The target, ribosome-binding factor A from Gemmatimonadota, has this sequence: MPRFKRTDRINEQLRQEISILVRDEVRDPRVGIVTITAVETSPELDHAKVYITALGDDSEKEEALEGLRSAAPFVRTQLSRRLHMRRVPELHFRIDRVLAEANRIESLLRQVLPEDDAGAEDGEPAPGAPREEGA

The starting design, a 74-residue minibinder, has this one: SSAEEDALFVEISRLMGEYLPDYAPSMPRLERSIALSPGNPESSRELLAQRRLYRRKHRRLVRRYGRLLRRMAA

Computed backbone of the complex, before any changes:
């Protein structure tokens, strides 16, 4: 069973509260539907990286990021009130690059492999086999 | 053509080298958030959907890159 550090719990608490605030209180029209996937605070709780995903193309994602950055001081103030924290970190929003990188590679793979991307996929190997556990 | 395929293979391989180090820490971060949020159904649903998406894209990407490697080796 994994042992969670205090910072892991703070990170998840911040993620949950930021998610609520962004959904309910941020009024910037550039910020559409976004998901906060992770928060990583610095050891001294001075700064927090807030990883997001957003719907839309690259331009719409950048606009969402700009809107969130504009709202960051407001969100920070609301976090202070909700969490009764004396030290609320400065928020630095980041686009989660994993999906963007994967999509870029998929686009290139489509150009060199015969398979189309019409939603059809290769079948899962060994569909009757026990579920693979992460190694 | 073969020259275009070689160029794409080189670029795909370079991008895989950037992607894998980014994917590796992102999954433990997401798993920790899921493990620490079981009492929040809305948050859990979003994170679980995100985990499915990451896993599906990763699995497909690795499988298709493996196909490309085998094709280029033949």
């Amino acid at each position: 069973m994994p042992r969670f550090k205090r910072t892991d719990r703070i990170n998840e608490q911040l993620r949950q509260e930021i998610s609520i605030l962004v959904r309910d209180e941020v009024r910037d029209p550039r910020v559409g539907i976004v998901t906060i996937t992770a928060v990583e605070t610095s050891p001294e709780l001075d700064h927090a990286k807030v990883y997001i995903t957003a719907l839309g193309d690259d331009s719409e994602k950048e606009e969402a990021l700009e809107g969130l950055r504009s709202a960051a001081p407001f969100v920070r103030t609301q976090l202070s009130r909700r969490l009764h924290m004396r030290r609320v970190p400065e928020l630095h929003f980041r686009i989660d690059r994993v999906l963007a990188e994967a999509n870029r590679i998929e686009s290139l793979l489509r150009q060199v492999l015969p398979e189309d991307d019409a939603g059809a996929e290769d079948g899962e190997p060994a569909p009757g086999a026990p579920r693979e556990e992460g190694a | 053509s073969s020259a275009e395929e070689d160029a794409l293979f080189v670029e795909i391989s370079r991008l895989m080298g950037e992607y894998l180090p980014d994917y590796a820490p992102s999954m433990p971060r997401l798993e920790r958030s899921i493990a620490l949020s079981p009492g929040n159904p809305e948050s859990s649903r979003e994170l679980l959907a995100q985990r499915r998406l990451y896993r599906r894209k990763h699995r497909r990407l690795v499988r298709r890159y493996g196909r490309l490697l085998r094709r280029m080796a033949a």

The binder's two helices meet a site with two parts. One is a target helix presenting hydrophobic L99, A102, I105, L108, L109 and V112 between charged neighbours. The other is a more polar patch around the target's F4, D8, E12, R15 and R23. Nothing here has been made or tested in a laboratory: structures and binding effects alike are predictions.

How would you describe the impact of the binder mutation L15H on binding? Negligible, according to the prediction. L15, in the first helix, lies against the target's R104 and I105. Histidine keeps both contacts and adds a hydrogen bond to target E101, perhaps repaying only the cost of taking polar groups out of water. The starting design stays.

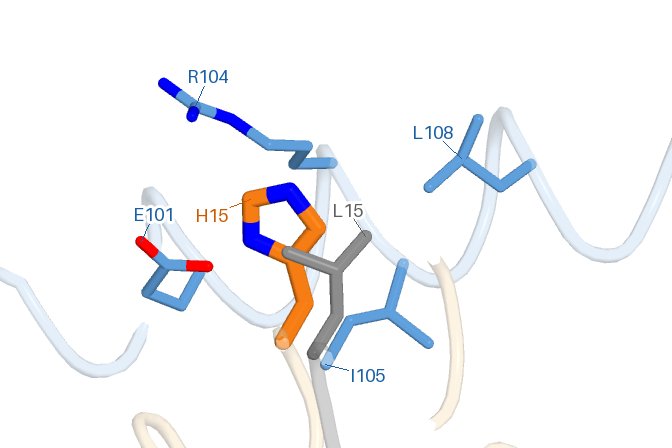
L15H beside target E101, R104, I105 and L108, with the old side chain gray, the new one orange and target residues blue. Dashes in these pictures mark polar contacts in a single prediction; the text follows the consensus of the predictions, so the two can differ.

If Y19I were the only difference from the best design so far, would binding remain the same? No, it is predicted to decrease. At this first-helix position, tyrosine and isoleucine both touch the target's E101, A102 and I105. The broad ring may cover that surface better than a smaller, branched side chain, and Y19 is kept.

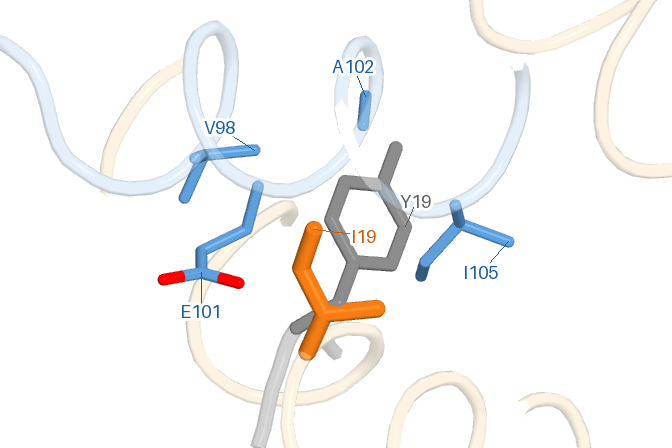
Y19I with target V98, E101, A102 and I105.

Does E42P do anything to binding at all? Yes, it is expected to weaken it greatly. E42, early in the second helix, forms a salt bridge with target R23, and the mutant cannot be placed reliably on the target. Proline removes the charge and restricts the backbone, so either effect could be responsible. The mutation is dropped.

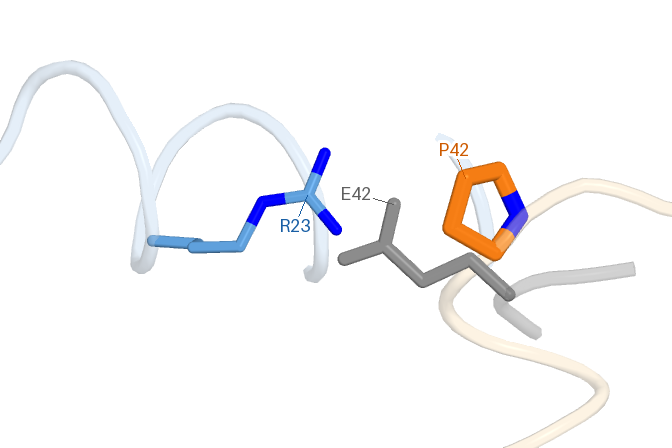
E42P with target R23.

What impact would you expect from E11V? A strongly negative one, by prediction. E11, in the first helix, rests on target L108, whereas the mutant has no dependable bound structure. Valine's branching suits helices poorly, which may matter more than its hydrophobicity; the result does not establish that the glutamate contact is essential. E11 stays.

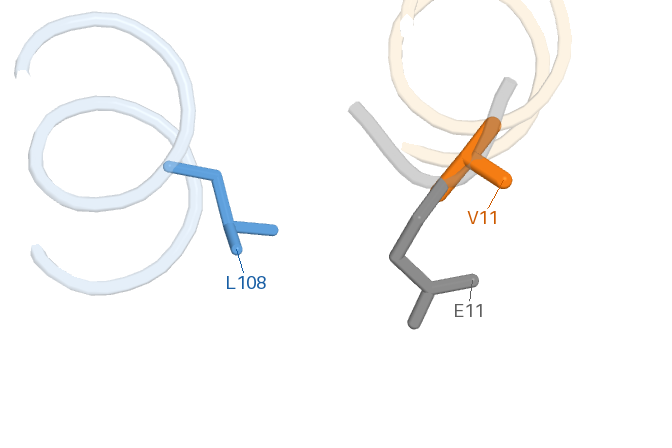
E11V with target L108.

With Y23E as the only change, would binding hold steady? No, computed binding falls. Y23, in the first helix, only grazes target V98, and glutamate finds no lasting partner. So small a contact hardly explains the loss, though the ring might also support the binder's own fold. The mutant is set aside.

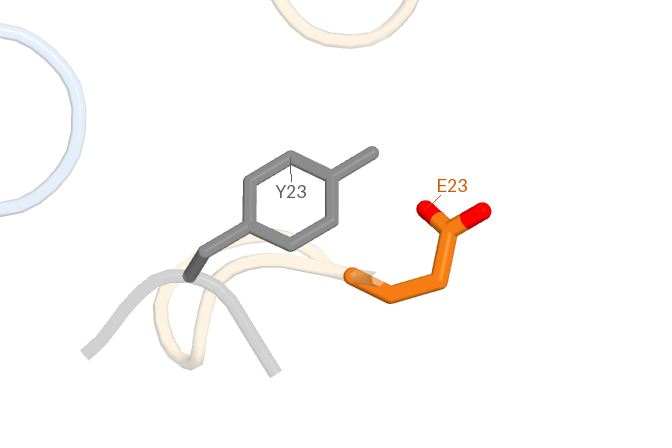
Y23E, with the old binder laid onto the new pose and no target residue near enough to draw.

Does R71A affect binding? Yes, it sharply weakens predicted binding. R71, near the end of the second helix, donates a hydrogen bond to the backbone of target V112. With alanine, the binder's placement becomes uncertain. A long polar side chain may be useful here, but the loss cannot be pinned on that bond alone. R71 is retained.

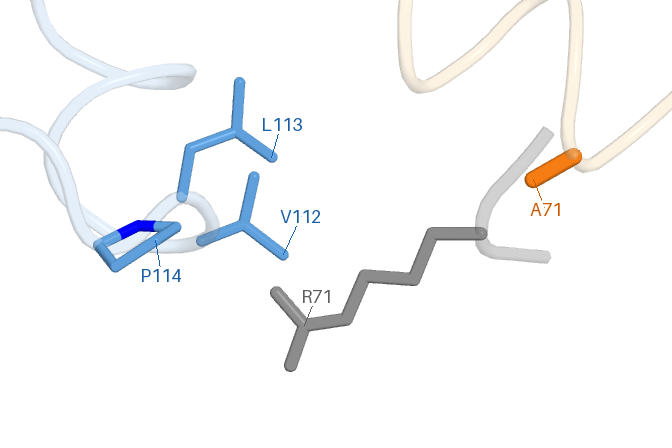
R71A laid onto the earlier design's pose, with target V112, L113 and P114.

How would you describe the effect of L47F? Negative, the prediction says. Leucine and phenylalanine both lean from the second helix onto target R15, while elsewhere binder R29 loses its packing against target E40 and Y51. The bulkier ring may shift the fit without finding a new partner. Leucine stays.

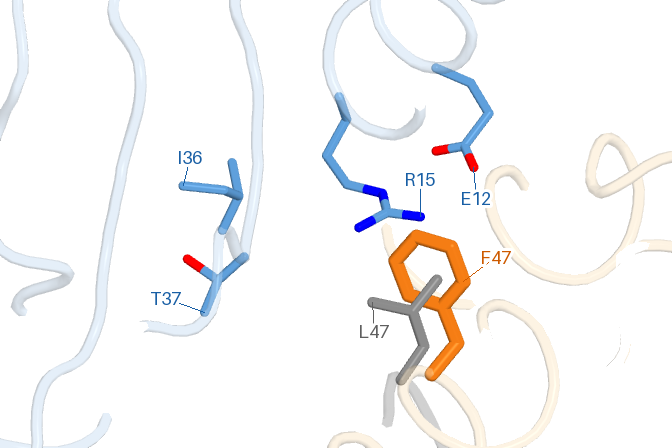
L47F with target E12, R15, I36 and T37.

If Y65F were the only difference, would binding remain the same? No, it is predicted to increase. This second-helix ring just brushes target L109, with or without its hydroxyl. Elsewhere, binder S43 gains contact with target Q16 and binder E46 forms a salt bridge with target R15, while binder R29 loses target E40 and Y51. The local contact does not explain the gain, though a less polar ring may settle the helices differently. Y65F is carried forward.

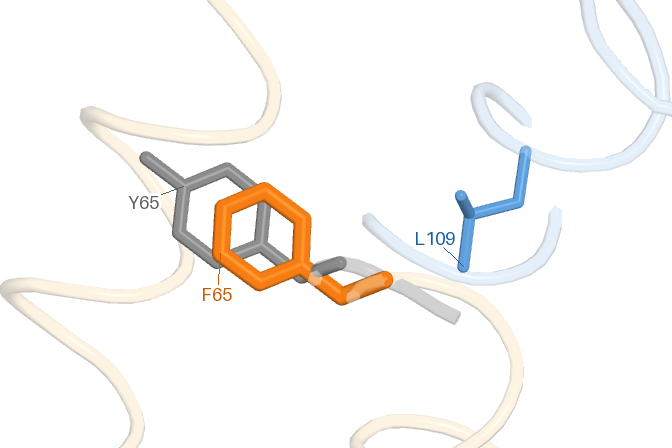
Y65F with target L109.

Does L61E do anything to the binding of this updated design? Yes, it is expected to weaken it severely. L61, in the second helix, nestles against the target's A102, I105 and E106, and the mutant yields no trustworthy complex. Glutamate would put a negative charge against hydrophobic side chains and beside another acid, a likely double penalty. L61 is kept.

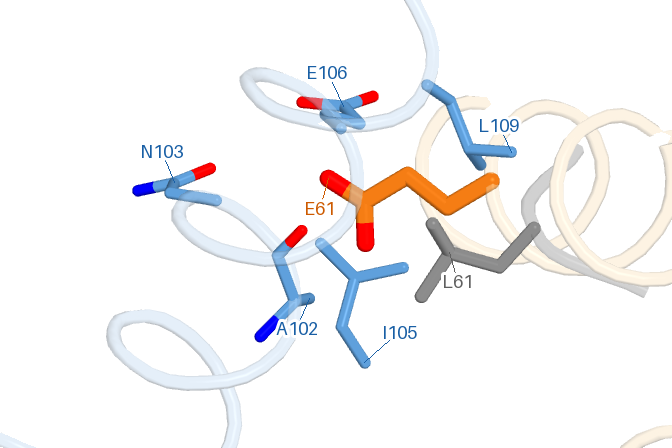
L61E laid onto the earlier design's pose, with target A102, N103, I105, E106 and L109.

How would you rate the impact of L15A? Negligible, as modelled. In the best design so far, L15 touches target I105, and alanine still reaches it. Binder R29 also regains its salt bridge with target E40. Together with the histidine mutant, this suggests that leucine's particular shape adds little here. The mutation is not adopted.

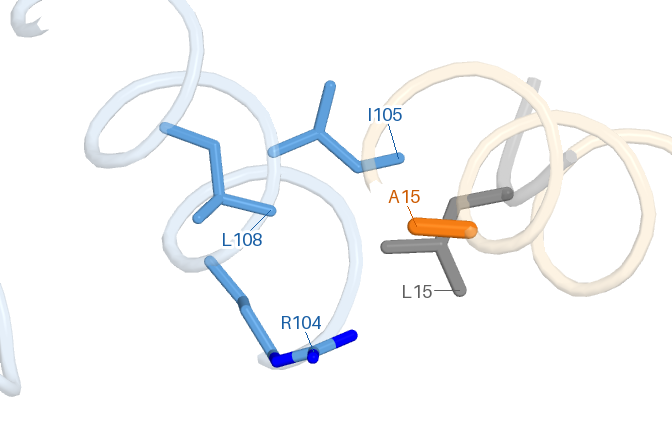
L15A with target R104, I105 and L108.

Would binding stay the same with R67E alone? Yes, it is predicted to stay about level. R67, late in the second helix, forms a salt bridge with target D116; glutamate gives that up and only skims target L113. Binder R64 meanwhile picks up D116 and a hydrogen bond to the backbone of target P114, which may compensate. R67 remains.

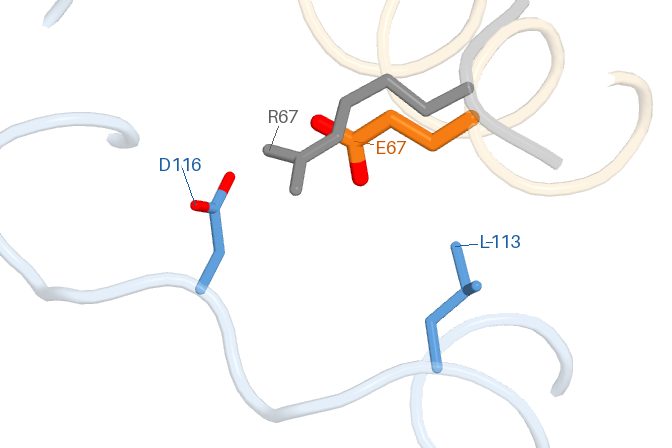
R67E with target L113 and D116.

Does E11A change binding at all? Not really, its computed effect is neutral. The contact with target L108 dwindles to a light touch at no evident cost. Alanine favors helices, so valine's earlier failure plausibly reflects its shape more than the loss of glutamate, although that mutant also lacks Y65F. The design keeps E11.

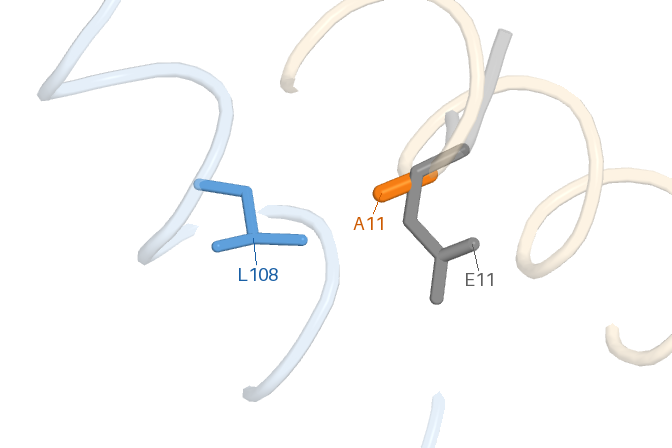
E11A with target L108.

How would you describe the impact of D22L? Positive, according to the prediction. D22, in the first helix, forms a salt bridge with target R97 but also sits against the like-charged target E101. Leucine lies against both. Removing the repulsion and covering the carbon stems of these side chains probably outweighs the lost bridge, even though binder R14 now approaches the like-charged target R104 and binder E11 leaves target L108. D22L joins Y65F in the best design so far.

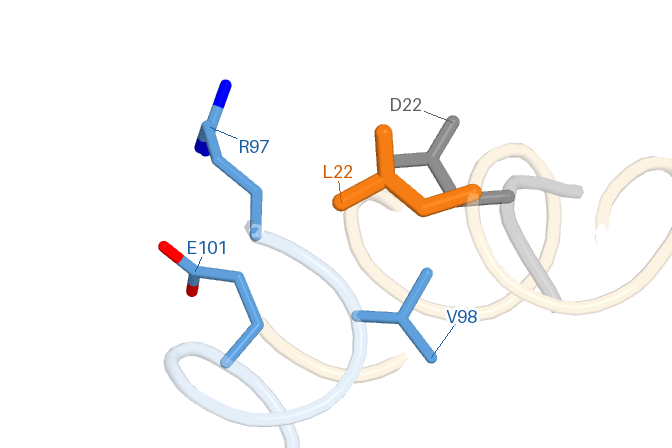
D22L with target R97, V98 and E101.

If P25A were the only further change, would binding remain the same? No, it is expected to decrease. Neither residue makes a persistent target contact from this spot in the first helix, so contacts offer no explanation. Proline might set a bend that helps the helix meet both parts of the site. It stays.

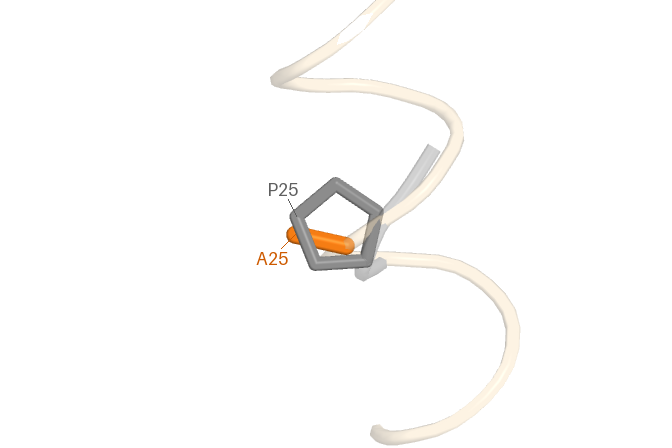
P25A, with no target residue near enough to draw.

Does R60K do anything to binding? Not really, the prediction is about even. R60, in the second helix, forms salt bridges with target E106 and E121. Lysine keeps E106, exchanges E121 for target D122 and comes near the positive target R110. Either basic residue seems to serve, and arginine is left in place.

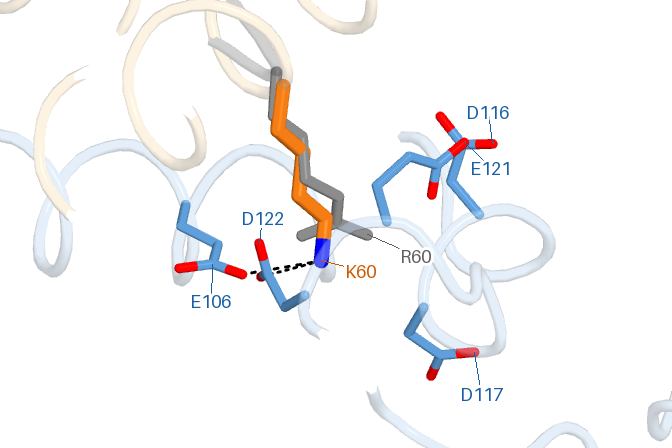
R60K with target E106, D116, D117, E121 and D122.

What impact would you expect from R71Q? A negligible one, as computed. Glutamine loses the hydrogen bond to the backbone of target V112 and only lightly meets V112 and L113. That bond therefore looks dispensable, at least alongside D22L and Y65F. The contrast with alanine may reflect glutamine's length and polarity, or the changed background. R71 stays.

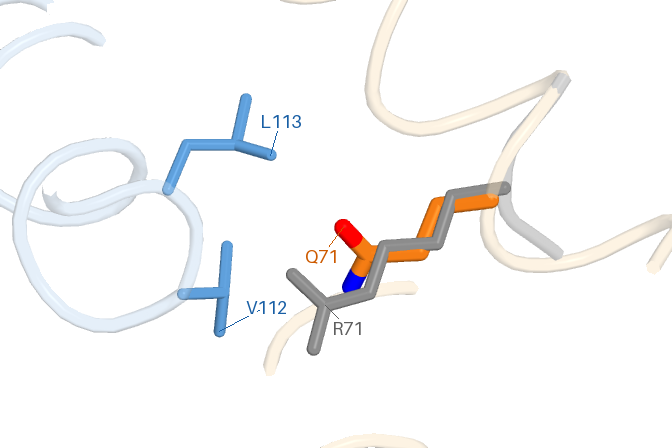
R71Q with target V112 and L113.

The best design overall carries D22L and Y65F. It has a confidently modelled interface and is predicted to bind better than the start. Its sequence is: SSAEEDALFVEISRLMGEYLPLYAPSMPRLERSIALSPGNPESSRELLAQRRLYRRKHRRLVRRFGRLLRRMAA

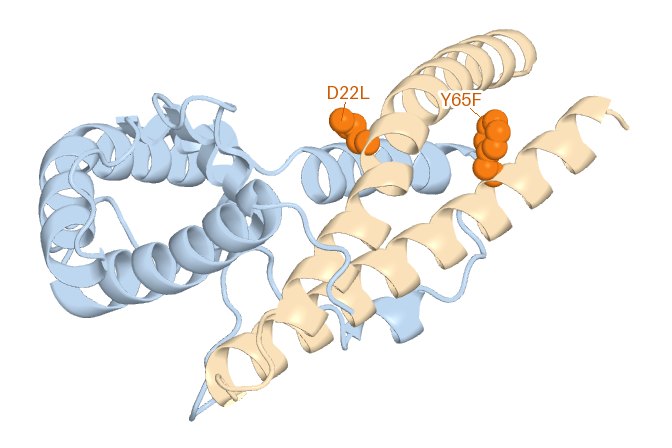
The final complex, with the target pale blue, the binder pale orange and the side chains from D22L and Y65F as orange spheres.

The predictions favor a hydrophobic binder face along the target helix from L99 to V112, supplied by L8, I12, M16, Y19, L61 and L68. Within it, they prefer tyrosine to isoleucine at 19 and strongly prefer leucine to an acid at 61. At its margins, they favor leucine over aspartate at 22, beside target E101, and phenylalanine over tyrosine at 65. Complementary charges complete the modelled interface: binder R32, E42 and E46 meet target D8, R23 and R15 respectively, while binder K57 and a basic residue at 60 meet target E106. Many of these contacts are not probed by mutation.

Binder positions 15 and 67 appear tolerant, 11 accepts alanine, and 71 accepts a long polar side chain without a charge. The predictions argue against proline at 42, valine at 11, alanine at 71 and a bulky ring at 47. They also favor keeping Y23 and P25, which seem to matter despite having little or no contact with the target.